The target is N-(5'-phosphoribosyl)anthranilate isomerase from unclassified Pelagibacteraceae.

Target sequence: MKIKICGQNNPRVIEHCLNLPIEYQGLIFYEKSPRNINIDTLKLIQQYYSQYSSKFVGVFVNPTLQEIEEKLNVFDFQTIQLHGNENQKFINKVKSTFQKKIFKSLSPEELIENDLSNVDYYLIEGKPKKNDQPGGNNKTWNWSQFSNPKKLPFILSGGLNKSNIQEAINLTGADFVDINSGVEEKKGEKNLSLIDRLVSSLK

Starting minibinder: SLRRARNPKRALLEAYTDDADFTDEQYELFMAEADLTPEERRRIARSYRENPGYMYIFARHARRLETIEAFARNFEKFIEII

The two are predicted to dock like this:
Amino acid sequence: MKIKICGQNNPRVIEHCLNLPIEYQGLIFYEKSPRNINIDTLKLIQQYYSQYSSKFVGVFVNPTLQEIEEKLNVFDFQTIQLHGNENQKFINKVKSTFQKKIFKSLSPEELIENDLSNVDYYLIEGKPKKNDQPGGNNKTWNWSQFSNPKKLPFILSGGLNKSNIQEAINLTGADFVDINSGVEEKKGEKNLSLIDRLVSSLK
Amino acid sequence: SLRRARNPKRALLEAYTDDADFTDEQYELFMAEADLTPEERRRIARSYRENPGYMYIFARHARRLETIEAFARNFEKFIEII
């Protein structure tokens, strides 16, 4: 079971997760998100954890290439997550420019007919409702309706926590999960005990 | 600059003697003993109020540095960041 913890913004929590069997930590670069990372935190990650760049994912919503480059110049994370409405042409530009792993968010419906290329993993979460913020809505969706006919590599996401994650895994066959709000005590504040209990239940 | 780094280095080693969490009590001991400049004190105090994790990550890494030169560079860079 591969585990990604997204929405990291506290160096204490980041270091704690580096000492757990957690494969990826997400750094959100989206100013409208309550989980947008502070640049000082990013600089401290570079100062103390640059050797772990393969464990970090830069998360963007409809970025420009320049916006991605600016963050990579501070800390050279090895995975880029595109969480907006990015099309094939833009994905190709990101891949050719930066030579990083690419995660691309899709809805369960979009996964079924997906023909995108140059994506290492598809992060699957429920479609945002009209009034929701784009990307990372932290809501569950109907996992019994999950279908992956093309057997694409995917990351199960959306409202996962200790109480629902085993059901979500069983219904989807996921071996890679993305958790954000499900290990927080309030928006943007990770809880170390919730992380420990969730990770222990999955390993 | 190296001479100035001796007080924060000593204060850190006295306040933080193992790999335990960096507590409010250890933070207060460091602030009392480190002989910080007014600017250093202001920046560290503000950053601790905003995110205690910044001081935590500094303390865990800086206390393990073997030379005063390495500590001085780390401390100066930390202050510059916060």

Every structure here is a computed model, and every binding outcome is a prediction drawn from those models, not a measurement.

The predicted outcome for the first candidate, Y56K+I81K, is a large loss against the starting design, our initial template. The binder's Tyr56 lies against target Arg12 and hydrogen-bonds to Glu15, while its Ile81 rests on target Asp40, Lys43 and Leu44. Each new lysine would bring positive charge near a basic target residue, which may be why the variant cannot be placed reliably.

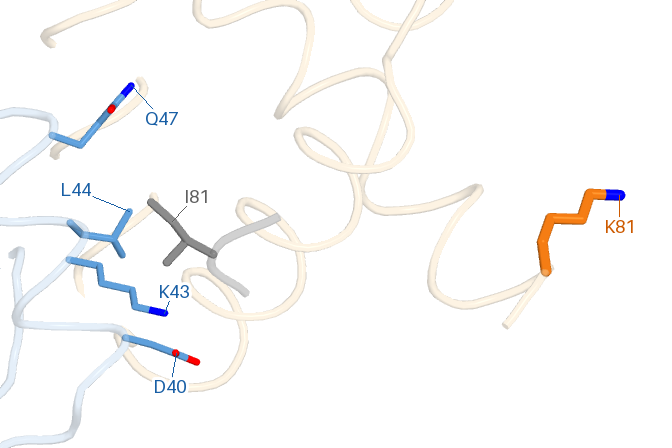
I81K overlaid on the template's pose near target Asp40, Lys43 and Leu44, with the old side chain gray, the new one orange and the target's residues blue. Dashes in these pictures mark polar contacts in a single prediction; some don't hold up in repeat predictions, and the text doesn't count them.

The way I read the prediction, R60F+I81V is a heavy loss for binding. Phenylalanine cannot replace the salt bridge from binder Arg60 to target Glu15, and valine shortens the reach toward target Leu44. No dependable pose emerges, and either swap could be responsible.

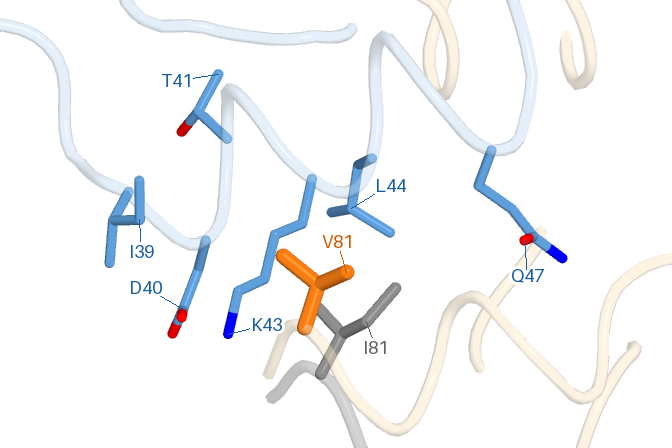
I81V on the template's pose, beside target Asp40, Lys43 and Leu44.

The candidate I57L+I81N is classed as strongly affinity-reducing in the model. Binder Ile57 sits among target Pro11, Tyr48 and Tyr49. Leucine changes the branching there, while asparagine puts a polar amide into the hydrophobic contact at 81. Both could spoil the fit, though the complex is too uncertain to show how.

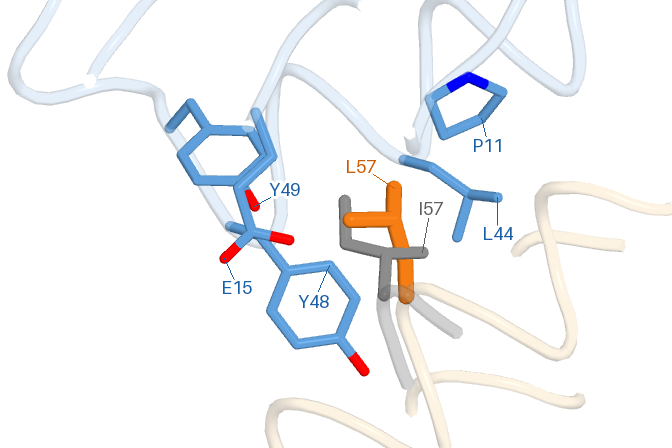
I57L among target Pro11, Leu44, Tyr48 and Tyr49.

Should the binder carry Y54N+I57S+I81N, its predicted affinity falls sharply. Its Tyr54 covers target Pro11, Asp40, Thr41 and Leu44 and hydrogen-bonds to Thr41. Making all three side chains small and polar probably strips away too much nonpolar surface, and no convincing binding mode remains.

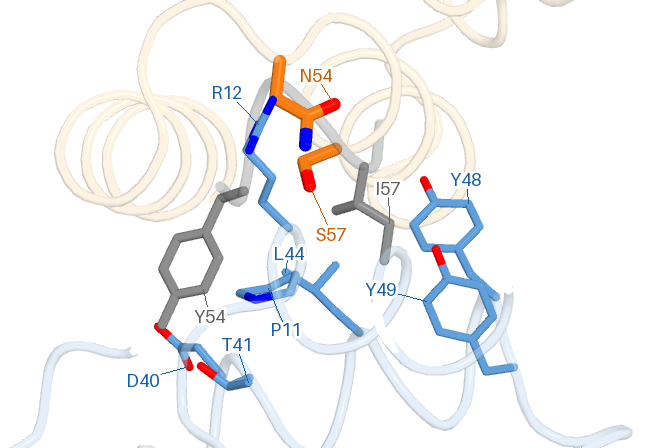
Y54N+I57S on the template's pose, with target Pro11, Thr41, Leu44 and Tyr48.

It seems that G53L+K77H, modeled in the template, is very unfavorable to binding. Binder Gly53 just grazes target Asn10, Pro11 and Arg12, so leucine may have no room. Histidine may also miss the contact that binder Lys77 makes with target Gln47. Without a trustworthy pose, both ideas are inferences.

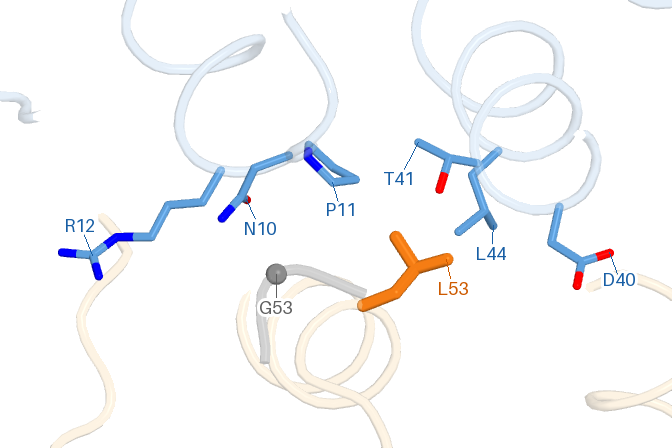
G53L next to target Asn10, Pro11 and Arg12.

Adding I57V+I68T+K77R is expected to make binding tighter. Binder Val57 keeps target Pro11 and Tyr48 but lets go of Tyr49. Arginine at 77 meets target Gln47 as lysine does, and position 68 has no lasting target contact before or after. The interface chemistry is largely conserved, but these contacts do not explain the gain. This candidate becomes the template.

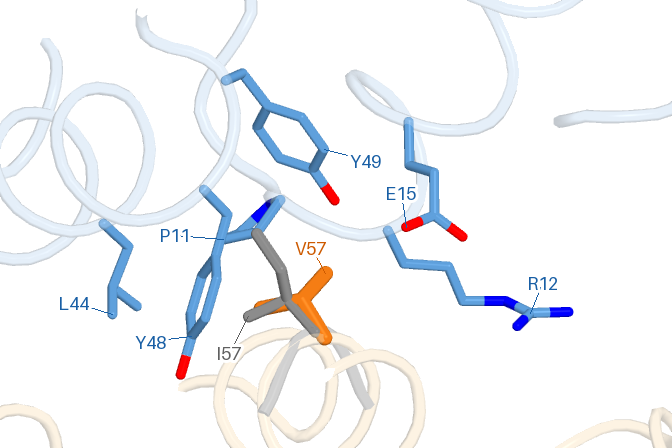
I57V with target Pro11, Tyr48 and Tyr49.

Against the new template, the computed outcome for N51I+H61Y is a large loss. Binder Asn51 hydrogen-bonds to the backbone of target Asn9, and binder His61 bonds to target Glu15 and Tyr49 while leaning on Tyr48. Isoleucine has no polar side chain to offer and tyrosine may be too long, which could explain why the placement becomes uncertain.

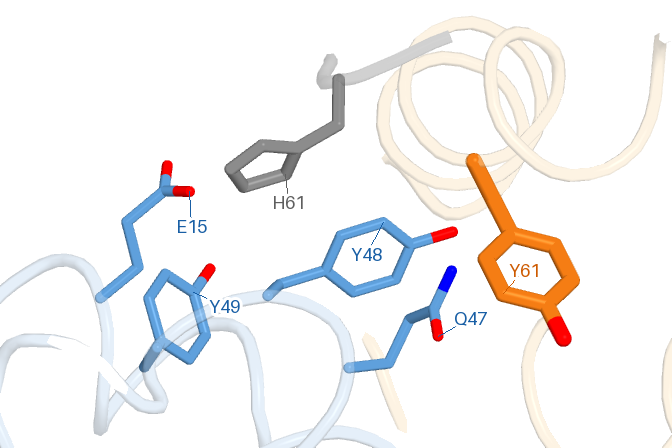
H61Y on the template's pose, near target Glu15, Tyr48 and Tyr49.

As I see it, T17P+Y56W is a predicted gain. In this template, binder Tyr56 contacts only target Arg12, whereas the broader tryptophan spans Arg12 and Glu15. Binder Val57 also picks up target Tyr49, although binder His61 loses its hydrogen bond to that residue. I suspect the larger ring helps, but proline at 17, with no steady target contact, could contribute by stiffening its loop. Both swaps carry forward.

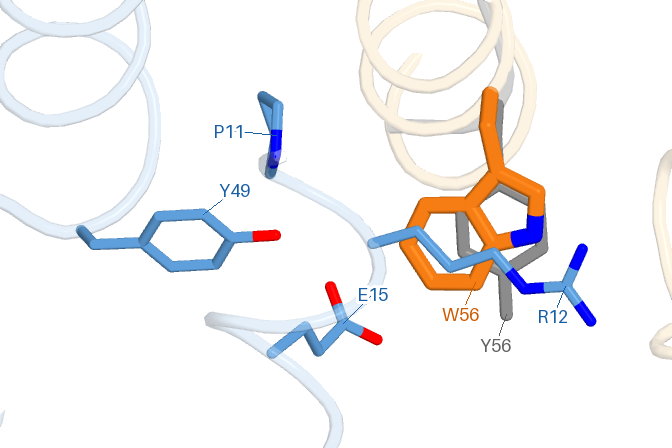
Y56W beside target Arg12 and Glu15.

The model puts A20G+E28R in the affinity-enhancing class. Position 20 lies in a binder loop and 28 in its second helix, and neither engages the target steadily before or after, so the contacts offer no explanation. The pair joins the template.

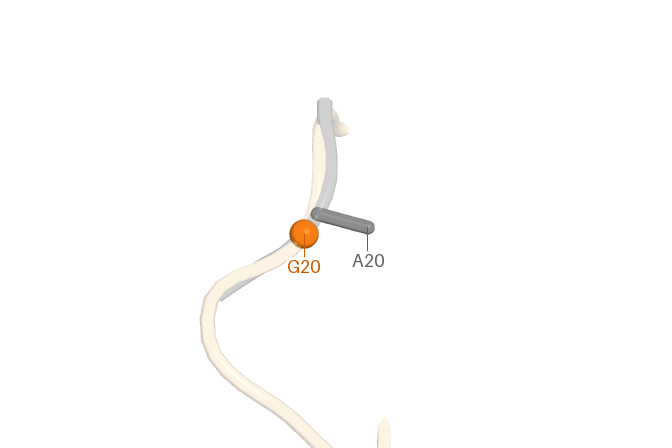
A20G, with no target residue close enough to draw.

With N51S+V57D+R77T, the binder's affinity is expected to drop steeply. The complex is no longer well defined, and my main suspect is aspartate, which would bury a charge among target Pro11, Tyr48 and Tyr49. Serine may also fall short of the backbone of target Asn9, while the replaced Arg77 only brushes target Gln47.

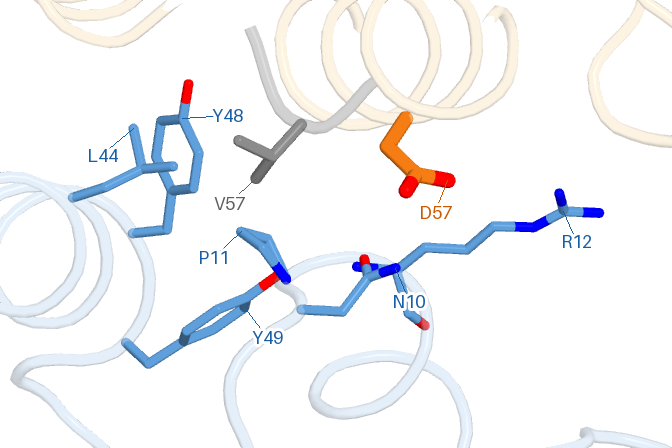
V57D among target Pro11, Tyr48 and Tyr49.

Placed in the template, W56F+V57L appears strongly unfavorable to predicted binding. Binder Phe56 still meets target Arg12 and Glu15, and binder Leu57 adds target Leu44 to valine's partners. New hydrogen bonds even form, from the backbone of binder Phe22 to target Arg12 and from binder Tyr54 to the backbone of target Thr41. The contacts do not account for the loss; perhaps leucine crowds the site, or the smaller ring covers less surface.

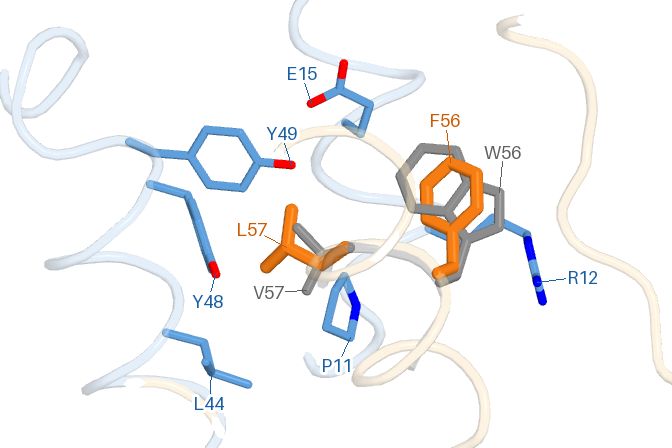
W56F+V57L with target Arg12, Glu15, Leu44 and Tyr48.

Introducing H61Q+F78R should, by the model, make binding much weaker. Binder Phe78 lies against target Leu44, a poor partner for a charged arginine, and glutamine removes the ring that binder His61 sets against target Tyr48. Either might explain the lack of a reliable pose.

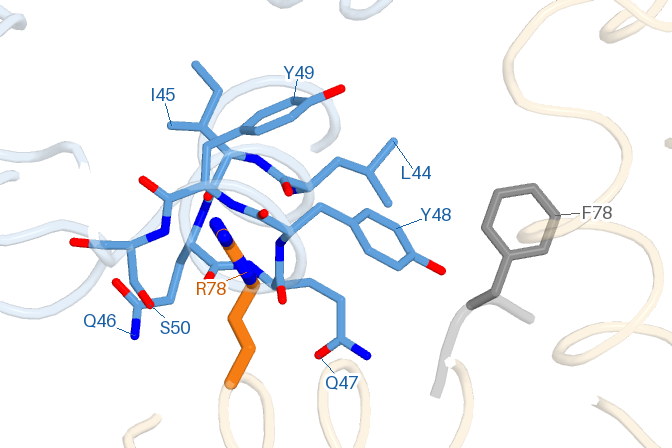
F78R on the template's pose, near target Leu44, Gln47 and Tyr48.

For G53S+V57Y+N74L, the predicted outcome relative to the template is a severe loss. The first two swaps add bulk near target Pro11, where space may be tight, and leucine cannot make the hydrogen bond from binder Asn74 to target Tyr48. The variant finds no credible seat on the target.

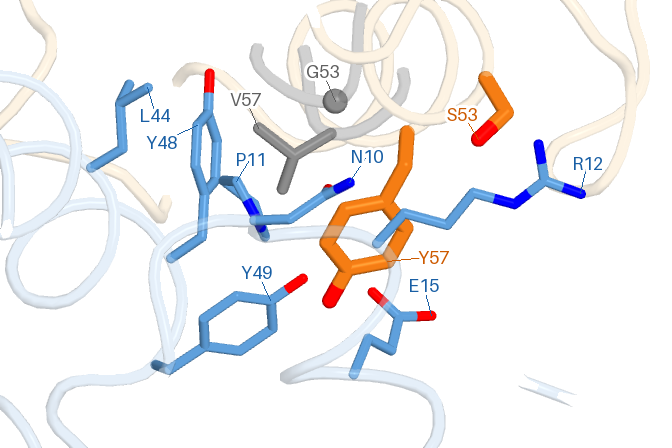
G53S+V57Y on the template's pose, around target Pro11, Arg12 and Tyr48.

To my eye, the prediction for F22Y+Y54E+F58L is a major loss. Binder Phe22 and Phe58 only skim target Arg12 and Tyr48, respectively, though they may support the fold. With no firm pose to inspect, I lean toward Y54E, which trades a broad ring for a negative charge near target Asp40.

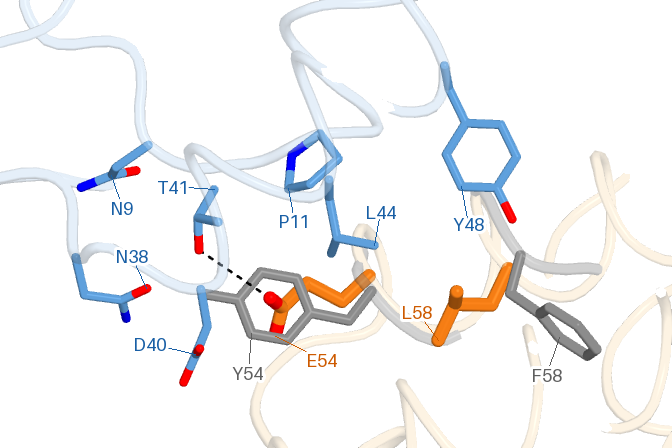
Y54E+F58L with target Pro11, Asp40, Thr41 and Tyr48.

The candidate F58Y+H61Y+R77L is computed to be strongly affinity-reducing. Its placement is unresolved, as with the earlier candidate containing H61Y. Tyrosine may be unable to match histidine's geometry between target Glu15 and Tyr48, although the two swaps at lighter contacts could matter too.

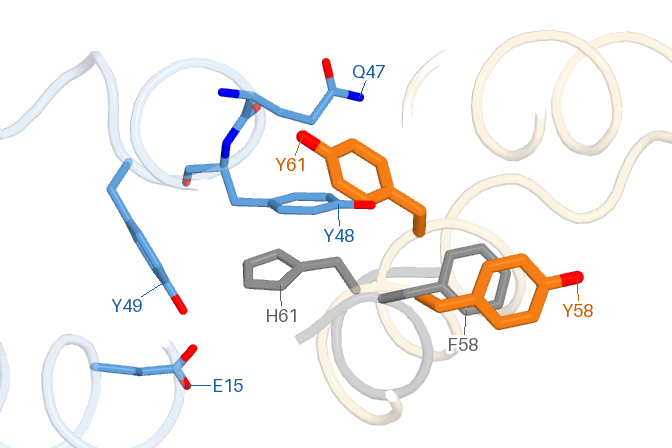
F58Y+H61Y on the template's pose, beside target Glu15, Tyr48 and Tyr49.

Should the binder take on S47A+Y54E+W56Y, its modeled affinity falls a long way. Binder Glu54 keeps target Pro11, Leu44 and the hydrogen bond to Thr41, but loses the ring's packing against Asp40 and Thr41. Binder Tyr56 stays on target Arg12 and hydrogen-bonds to Glu15 instead of lying against it, while position 47 makes no steady contact either way. This suggests that hydrogen bonds do not make up for lost aromatic coverage.

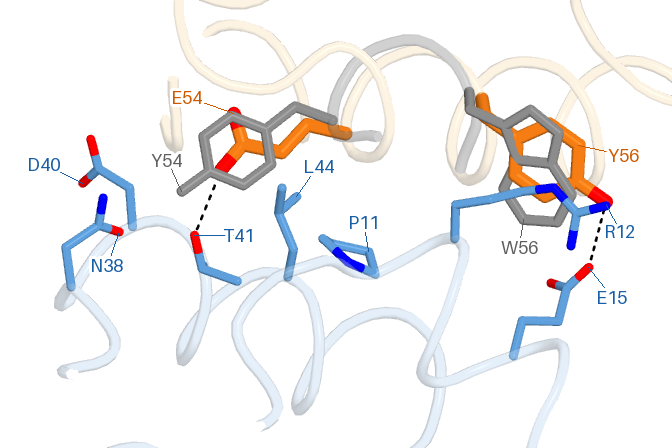
Y54E+W56Y with target Arg12, Glu15, Asp40 and Thr41.

The best design is therefore T17P+A20G+E28R+Y56W+I57V+I68T+K77R, which has a confidently modeled interface and is predicted to bind far better than the start.

Final sequence: SLRRARNPKRALLEAYPDDGDFTDEQYRLFMAEADLTPEERRRIARSYRENPGYMWVFARHARRLETTEAFARNFERFIEII

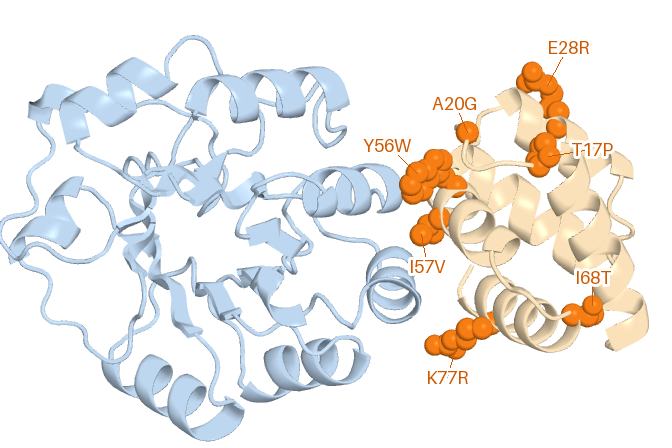
The final complex, with the target pale blue, the binder pale orange and the side chains that differ from the start as orange spheres.

The predictions favor a binder whose fourth and fifth helices cover target Pro11, Leu44, Tyr48 and Tyr49 with closely fitting side chains. On the binder, that means tyrosine at 54, a compact valine at 57 and hydrophobic Phe78 and Ile81, with glycine at 53 and a broad tryptophan at 56 over target Arg12 and Glu15. Polar contacts surround this core. Binder Asp21 and Arg60 form salt bridges with target Arg12 and Glu15, and binder Asn51, His61 and Asn74 hydrogen-bond to the target's Asn9 backbone, Glu15 and Tyr48, respectively.

The predictions disfavor candidates that put charged or small polar residues at binder positions 54, 57, 78 or 81, enlarge 53, 57 or 61, shrink the ring at 56, or remove the polar anchors. Since every candidate combines swaps, each of these preferences is an inference.